# Nanobody replacements against a STAS/SEC14 domain protein

The target is a STAS/SEC14 domain-containing protein from Sphingomonadaceae, and the sequence shown may be one domain of it. The binder is a nanobody. All structures and binding effects described here are computed, and none has been measured.

Target sequence: MISVSYEEESGIVCTIASGLASVEEFEAYMPRAVELMQRSRARHGRSLHLVDAADNPVQARDTFDHITEVSSPAMEDEDRCAVIVHSTLARMQINRMGDSFVRRFFADREEARTWLLDEAQAEVGQ

Starting nanobody: EVQLQESGGGLVQAGGSLRLSCAASGSISDYNLMGWYRQAPGKQREVVAVIFKSGITSYVDSVKGRFTISRDNAKNTVYLQMNSLKPEDTAVYYCNVWKKGSRGAGEWGKGTLVTVSS

Here is the predicted structure of the unmutated complex.
């Protein structure tokens, strides 16, 4: 299961990923995720994305490859993604997505959120 | 970057069809993400459909099977074919384009009004 919401006060996009995902579930998620990333970009100049993957197992290879292919074109260097993950194997899989934006892993949601808010205020090239 | 102008809106009866066009002032071939959004009175702007540079498309559930997003790079135009229109589809429709390296949410059009009467 995968779902997305938006934290209005902070401009953070919040994704919850739990259990094995299907390609169909991910495709249903994507237009809402894109909408909310654009809203975050309008507010901060970059998207701030919190991904709660604490209950996310290692995904099937075909599903993971599809997620990577579809999501990569929607991302950019200035984006920031905090991933909450407890499993070393799931962390290693997510880390293999490859990308040009900053992704950082956390065990704790409040640490992840704090990091994103700090990154929202940081200016690249100040 | 490019300027966008939507057209094709208007008044249509429920069950009817409209085709929206979003003409860009320059090339759209390098844009990573293009989309149609809508805003009904008193509501937040919401996504309707997106098309990626790769040609992959995604739709919100409320329009799946009724709406089709497409693009014509030679004409620098993004389209939304809207069939089986419902009164709930009444809104101002906006197009948006975004590419890697942009700051913020990219470029937005000024919108075109679609009114669907019962």
């Amino acid at each position: 299961m995968i779902s997305v919401s938006y934290e209005e006060e902070s401009g953070i996009v919040c994704t919850i990923a739990s259990g094995l995902a299907s390609v169909e579930e991910f495709e249903a998620y994507m237009p809402r995720a894109v909408e909310l990333m654009q809203r975050s970009r309008a507010r901060h100049g970059r998207s701030l994305h919190l991904v709660d993957a604490a209950d996310n197992p290692v995904q099937a290879r075909d599903t993971f490859d599809h997620i990577t292919e579809v999501s990569s074109p929607a991302m950019e260097d200035e984006d920031r993604c905090a991933v909450i993950v407890h499993s070393t194997l799931a962390r290693m899989q997510i880390n293999r997505m490859g990308d040009s934006f900053v992704r950082r892993f956390f065990a704790d949601r409040e640490e992840a959120r704090t990091w994103l808010l700090d990154e929202a205020q940081a200016e690249v090239g100040q | 970057e490019v300027q966008l102008q939507e057209s094709g809106g208007g008044l249509v009866q429920a069950g009817g069809s409209l085709r929206l066009s979003c003409a860009a002032s320059g090339s759209i071939s390098d844009y990573n993400l293009m989309g149609w959004y809508r805003q009904a009175p008193g509501k937040q702007r919401e996504v309707v459909a997106v098309i990626f540079k790769s040609g992959i498309t995604s739709y919100v559930d409320s329009v799946k099977g009724r709406f089709t997003i497409s693009r014509d790079n030679a004409k620098n135009t993004v389209y939304l074919q809207m069939n089986s229109l419902k009164p709930e589809d009444t809104a101002v429709y906006y197009c948006n384009v975004w590419k890697k390296g942009s700051r913020g949410a990219g470029e937005w059009g000024k919108g075109t009004l679609v009114t669907v009467s019962s």

The site is mostly helical. It includes a stretch of the target from Met30 to Ala42, and a second from Ser72 that runs into a loop at Glu76. The starting nanobody meets it with framework residues and its CDR2 and CDR3 loops.

Residues are numbered sequentially along each chain, without an antibody numbering scheme. Every replacement is in the binder, and each variant is built from and compared with the working design, meaning the best so far.

## Lysine 100 to tyrosine

True or false: lysine 100 to tyrosine strengthens predicted binding.

Result: False; predicted binding gets far weaker. In CDR3, Lys100 hydrogen-bonds to the backbone of the target's Ser72 and lies against Pro73 and Glu76. With tyrosine, the nanobody has no reliable modelled position on the target. A rigid, uncharged ring probably cannot stand in for a flexible chain with a positive tip. Lys100 stays.

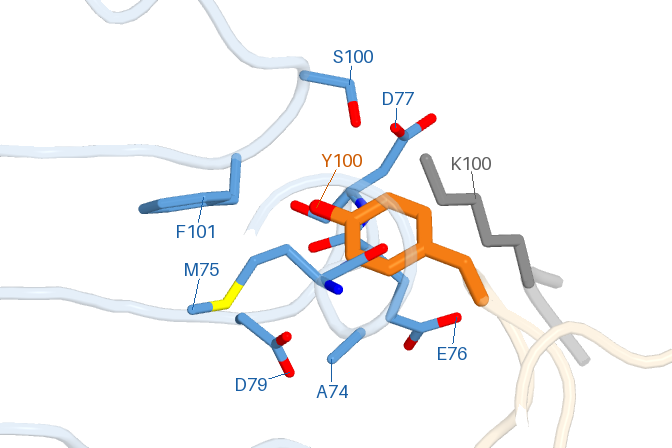
Lysine 100 to tyrosine, laid onto the earlier pose near the target's Ala74, Met75 and Glu76, with the old side chain gray, the new one orange and target residues blue. Only one of the repeated predictions is pictured each time, with dashes for its possible hydrogen bonds; the text follows the consensus of the predictions, so the two can differ.

## Lysine 100 to glycine

Should the lysine 100 to glycine variant be expected to bind worse than the working design?

Result: Yes, it is predicted to bind far worse. Glycine removes the side chain that reaches the target's Ser72, Pro73 and Glu76, and again no dependable pose emerges. Since glycine adds no bulk, crowding alone cannot explain both losses, and lysine itself appears to supply something. The variant is dropped.

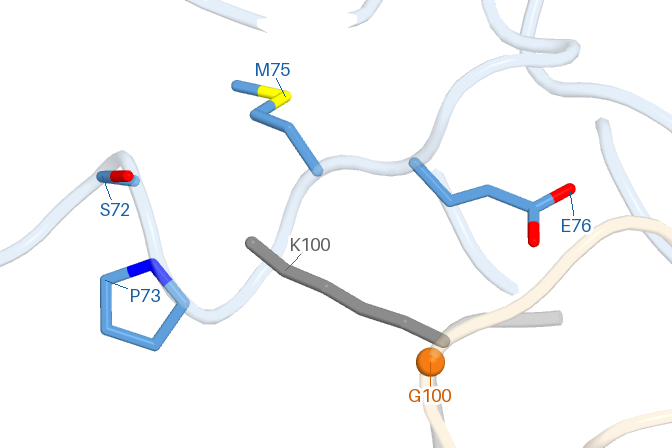
Lysine 100 to glycine, laid onto the earlier pose beside the target's Ser72, Pro73 and Glu76.

## Glycine 104 to valine

Does glycine 104 to valine leave predicted binding unchanged?

Result: No, predicted binding goes down. Gly104 in CDR3 only grazes the target's Arg41, Ala42 and Gly45, yet with valine the pose becomes uncertain. Glycine may allow a bend or a close approach that a branched side chain hinders, so it is retained.

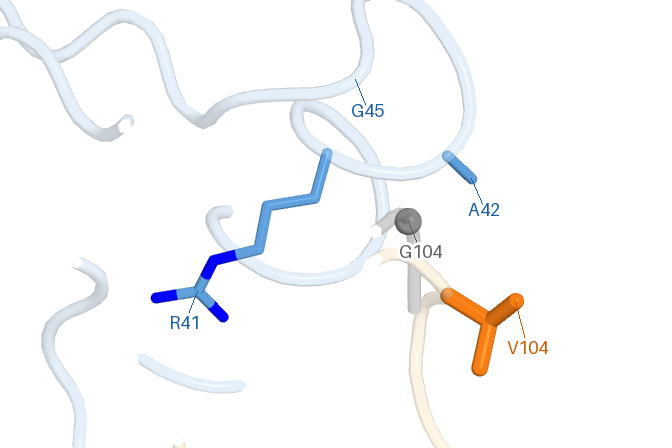
Glycine 104 to valine, with the target's Arg41, Ala42 and Gly45.

## Tyrosine 59 to phenylalanine and lysine 100 to methionine

Is the predicted effect of tyrosine 59 to phenylalanine with lysine 100 to methionine positive, negative or null?

Result: Strongly negative, and the pair is discarded. Tyr59 in CDR2 only brushes the target's Pro31, whereas Lys100 engages Ser72, Pro73 and Glu76. The variant has no trustworthy pose. Methionine is long and flexible like lysine but lacks its charged, hydrogen-bonding amine. That makes it the likelier cause, although the two replacements are not separated here.

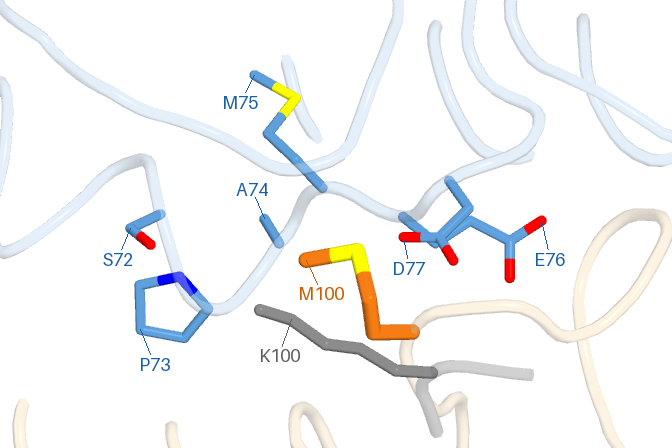
Lysine 100 to methionine, laid onto the earlier pose along the target's Ser72 to Asp77.

## Isoleucine 56 to phenylalanine

Does isoleucine 56 to phenylalanine represent an improvement in predicted binding?

Result: Yes, an improvement. Ile56 in CDR2 scarcely reaches the target's Val70, while phenylalanine rests against both Val70 and Glu27. The larger, flat side chain probably covers surface that isoleucine leaves open. The binder's Asn32 also gains a hydrogen bond to the backbone of the target's Pro73. This variant becomes the working design.

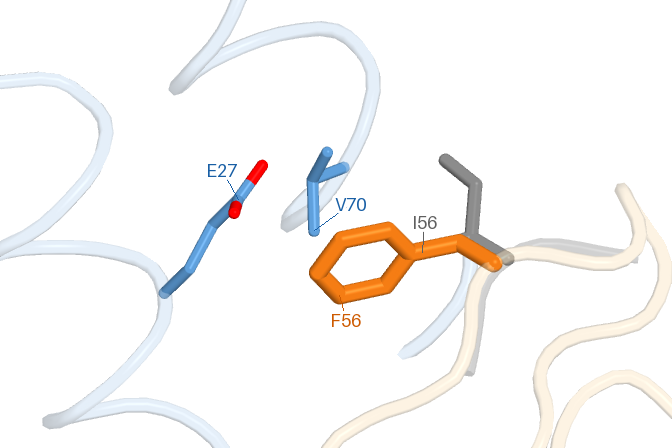
Isoleucine 56 to phenylalanine, with the target's Glu27 and Val70.

## Phenylalanine 52 to leucine and serine 58 to alanine

True or false: phenylalanine 52 to leucine with serine 58 to alanine strengthens predicted binding.

Result: True, predicted binding improves, and both CDR2 replacements are carried forward. Phe52 lies against the target's Met30 and Val70, and leucine keeps only Val70. Alanine preserves Ser58's contact with the target's Pro31 but gives up its hydrogen bond to the Glu27 backbone. Elsewhere in the binder, Leu33 settles against the target's Val34, and Asn32 loses its hydrogen bond.

Smaller nonpolar side chains may let the surfaces fit more closely, outweighing the lost bonds. Neither replacement can take the credit alone.

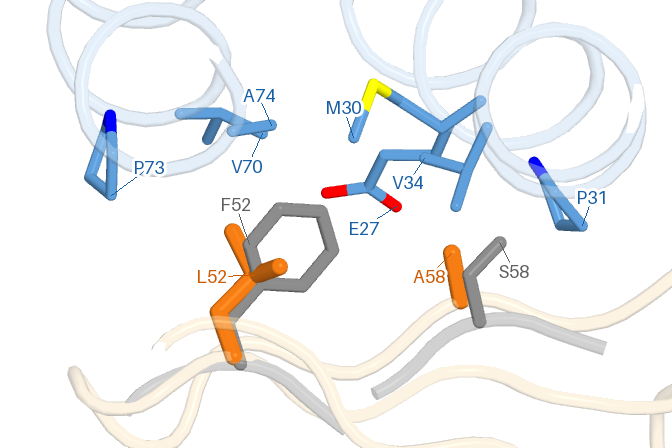
Phenylalanine 52 to leucine and serine 58 to alanine, with target residues including Glu27, Met30, Pro31 and Val70.

## Leucine 33 to phenylalanine

Is the leucine 33 to phenylalanine variant expected to bind worse than the working design?

Result: Yes, far worse in the prediction. Leu33 in CDR1 sits against the target's Val34, and phenylalanine extends that contact to Gln38 and Ala74. The binder's Asn32 regains its bond to the Pro73 backbone, and Phe56 reaches the target's Met30. These gains do not explain the loss, though the ring may be too bulky for the space. Leucine stays.

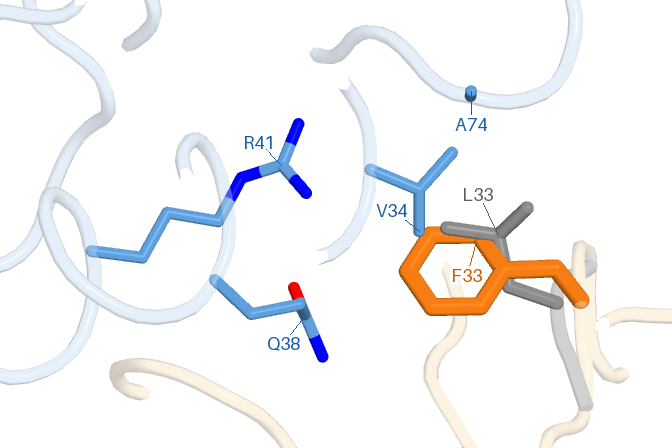
Leucine 33 to phenylalanine, with the target's Val34, Gln38, Arg41 and Ala74.

## Lysine 53 to serine

Does lysine 53 to serine leave predicted binding unchanged?

Result: No, predicted binding goes up. Lys53 in CDR2 has no lasting contact with the target, and serine only skims the target's Pro73. The clearer changes are nearby, where the binder's Asn32 now rests on Pro73 and Phe56 on Met30. Removing a long, charged side chain may let these neighbours settle. Ser53 joins the working design.

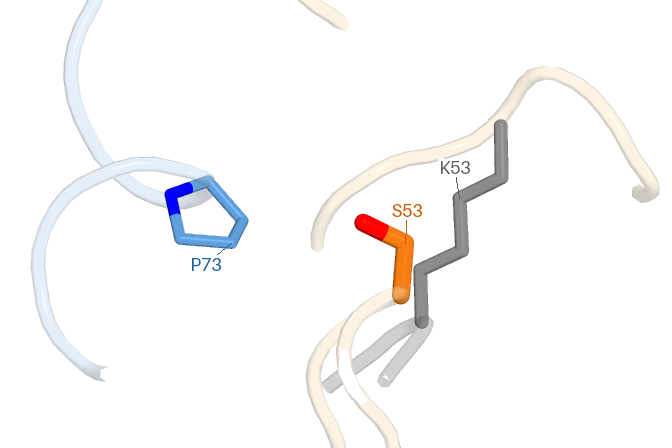
Lysine 53 to serine, beside the target's Pro73.

## Leucine 52 to phenylalanine and serine 102 to arginine

Is the predicted effect of leucine 52 to phenylalanine with serine 102 to arginine positive, negative or null?

Result: Negative by a wide margin, so neither is kept. The restored Phe52 adds the target's Met30 to its Val70 contact, while the binder's Phe56 loses Met30. In CDR3, Ser102 lightly touches the target's Gly45 and Glu76, and arginine grazes only Glu76.

The binder's Tyr37 gains a hydrogen bond to the target's Gln38, but Leu33 slips off Gln38 and Val50 off Val34. The two rings may compete for space around Met30, although arginine could also be responsible.

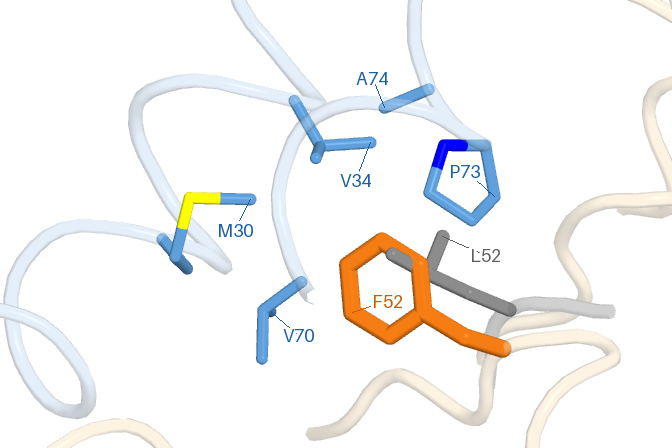
Leucine 52 to phenylalanine, with target residues including Met30, Val34 and Val70.

## Glycine 104 to tryptophan and alanine 105 to histidine

Does glycine 104 to tryptophan with alanine 105 to histidine improve predicted binding?

Result: No, it is a large regression, and the pair is dropped. Tryptophan trades glycine's faint contacts for packing against the target's Ala42. Ala105 lies against the target's Gln38 and Ala42 and hydrogen-bonds to Gln38 through its backbone, but histidine holds none of these contacts.

The binder's Asn96 and Trp98 also lose Gln38, and Val50 loses Val34. Two bulky residues probably push CDR3 out of place on the helix, though each one's share is unknown.

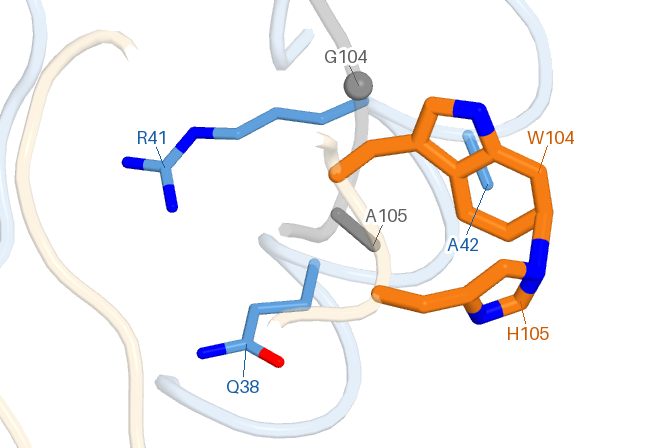
Glycine 104 to tryptophan and alanine 105 to histidine, with the target's Gln38, Arg41 and Ala42.

## Phenylalanine 56 to lysine and alanine 105 to glutamate

True or false: phenylalanine 56 to lysine with alanine 105 to glutamate strengthens predicted binding.

Result: False; predicted binding gets weaker. Phe56 covers the target's Glu27, Met30 and Val70, whereas lysine merely brushes His66 and Val70. Glu105 keeps alanine's backbone bond and its contacts with the target's Gln38 and Ala42. The binder's Leu33 loses Gln38, and Val50 loses Val34. Placing a charge on a largely nonpolar patch makes Lys56 the likelier cause. The working design stands.

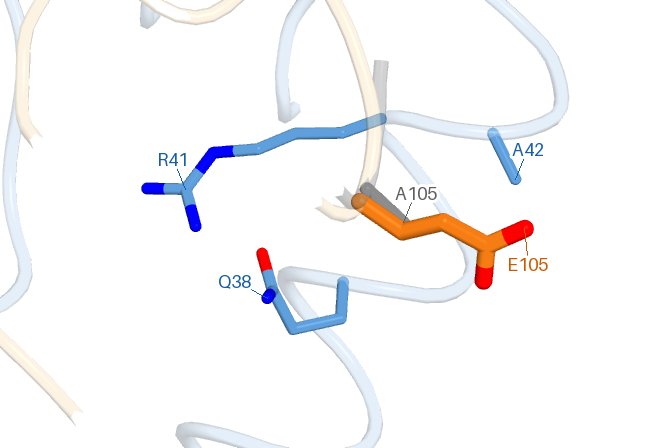
Alanine 105 to glutamate, with the target's Gln38, Arg41 and Ala42.

## Tyrosine 59 to valine and alanine 105 to glutamate

Should the variant with tyrosine 59 to valine and alanine 105 to glutamate be expected to bind worse?

Result: No, predicted binding is about the same, and neither replacement is adopted. Valine grazes the target's Pro31 as tyrosine does, Glu105 again preserves alanine's contacts, and the binder's Ser54 comes to rest on the target's Pro73. Unless the effects cancel, both replacements are tolerated. That points further toward Lys56 and Met100 as the causes of the earlier paired losses involving these positions.

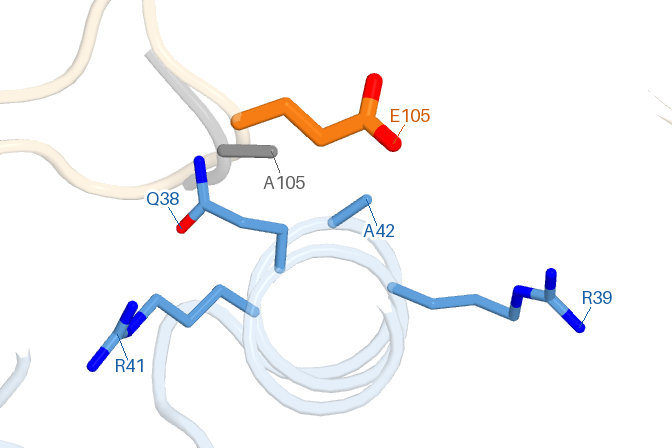
Alanine 105 to glutamate, with the target's Gln38, Arg39, Arg41 and Ala42.

## Serine 54 to glycine

Does serine 54 to glycine leave predicted binding unchanged?

Result: Yes, essentially unchanged. Either residue at this CDR2 position makes only glancing contact with the target's Pro73, so the serine hydroxyl seems to contribute little. With nothing gained, Ser54 stays.

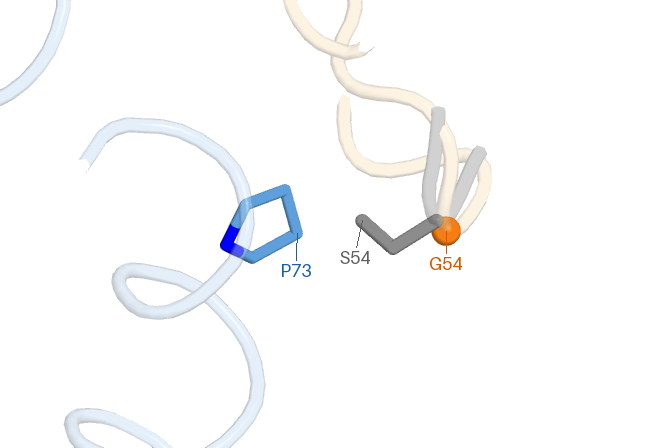
Serine 54 to glycine, beside the target's Pro73.

## Valine 50 to isoleucine and serine 54 to phenylalanine

Is the predicted effect of valine 50 to isoleucine with serine 54 to phenylalanine positive, negative or null?

Result: Roughly null, and the pair is not kept. Val50 in CDR2 lies against the target's Pro31 and Val34, and isoleucine adds Met30. Phe54 makes firmer contact with the target's Pro73 than serine does, while the binder's Ala105 loses Ala42. The extra nonpolar bulk appears to fit without offering a net advantage.

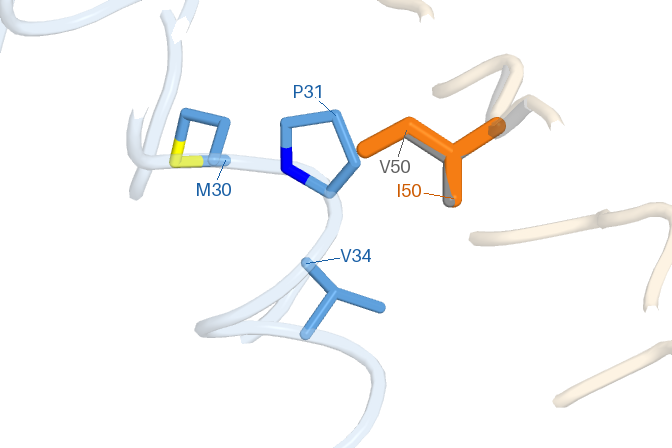
Valine 50 to isoleucine, with the target's Met30, Pro31 and Val34.

## Alanine 105 to glycine

Does alanine 105 to glycine represent an improvement in predicted binding?

Result: No; it is neither better nor worse, so alanine remains. Glycine gives up the packing against the target's Gln38 and Ala42 but keeps the backbone hydrogen bond to Gln38. Tolerance of both glycine and glutamate suggests that the backbone matters more here than the side chain.

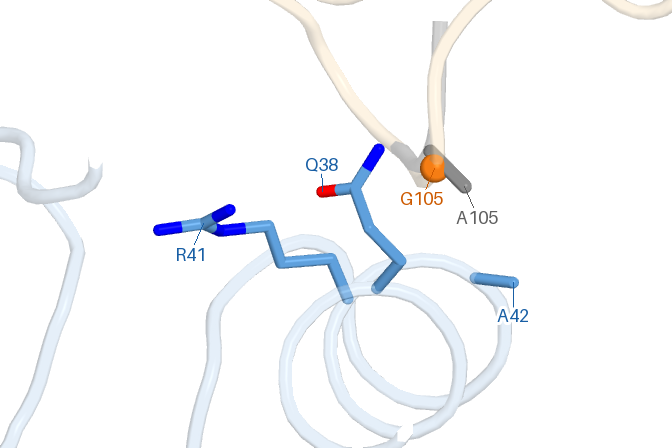
Alanine 105 to glycine, with the target's Gln38, Arg41 and Ala42.

## Phenylalanine 56 to methionine and arginine 103 to aspartate

True or false: phenylalanine 56 to methionine with arginine 103 to aspartate strengthens predicted binding.

Result: False; predicted binding weakens, and the variant is set aside. Methionine meets the same target residues as phenylalanine: Glu27, Met30 and Val70. Arg103 in CDR3 skims the target's Gly45 and Gly125, while aspartate has no persistent contact. These small differences leave the cause open. A flexible chain may cover the patch less well than a ring, or the charge reversal may be unfavorable.

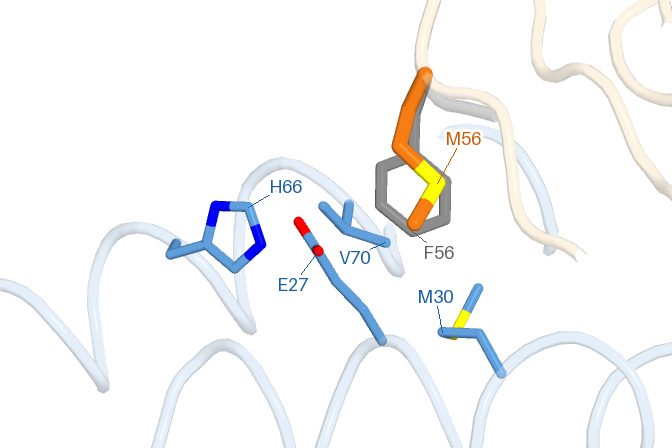
Phenylalanine 56 to methionine, with the target's Glu27, Met30, His66 and Val70.

## Arginine 103 to threonine

Is the arginine 103 to threonine variant expected to bind worse than the working design?

Result: No, it is predicted to bind about the same and is not adopted. Threonine exchanges arginine's light contacts with the target's Gly45 and Gly125 for packing against Val124. A positive charge therefore seems unnecessary here, although this does not show that a negative one is harmless.

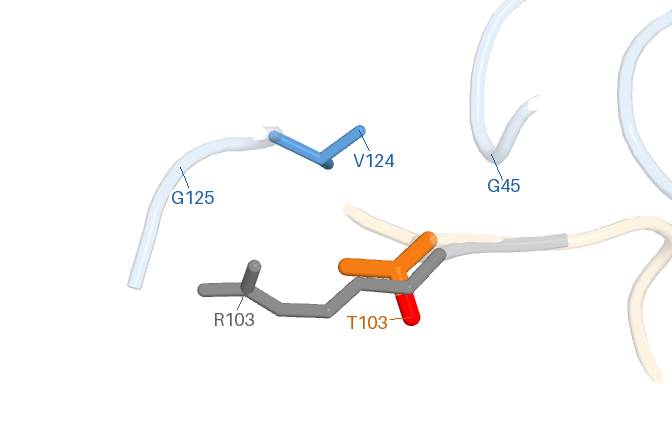
Arginine 103 to threonine, with the target's Gly45, Val124 and Gly125.

## The resulting design

The best design overall carries phenylalanine 52 to leucine, lysine 53 to serine, isoleucine 56 to phenylalanine and serine 58 to alanine, all in CDR2. It is predicted to bind far better than the starting nanobody, and its interface is modelled with confidence.

Final sequence: EVQLQESGGGLVQAGGSLRLSCAASGSISDYNLMGWYRQAPGKQREVVAVILSSGFTAYVDSVKGRFTISRDNAKNTVYLQMNSLKPEDTAVYYCNVWKKGSRGAGEWGKGTLVTVSS

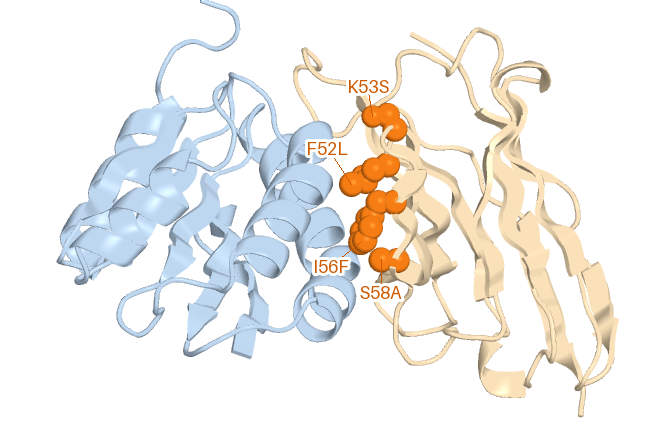
The whole final complex, with the target pale blue, the binder pale orange and the side chains that differ from the start as orange spheres.

## What this target wants from a binder

The predictions favor a close, mostly nonpolar fit over the target's Met30, Pro31, Val34 and Val70. On the binder, that means an aromatic ring at 56, the pairing of Leu52 with Ala58, a small residue at 53, and leucine at 33. Val50 shares this surface, and the framework's Tyr37 and Val47 lie against the target's Glu35.

In CDR3, they favor lysine at 100, reaching the target's Ser72 backbone and Glu76, and glycine at 104. The binder's Asn96 and the backbone of residue 105 hydrogen-bond to the target's Gln38, the Gly101 backbone bonds to Glu76, and Trp98 spans both target residues. Asn96, Trp98 and Gly101 are never varied, so their importance is inferred from contacts alone.

Binder positions 54, 59, 103 and 105 tolerate some change. The predictions argue against replacing Lys100, enlarging Leu33, adding bulk at 104 alone or together with 105, and probably putting a charge at 56. Touching more of the target does not by itself improve predicted binding.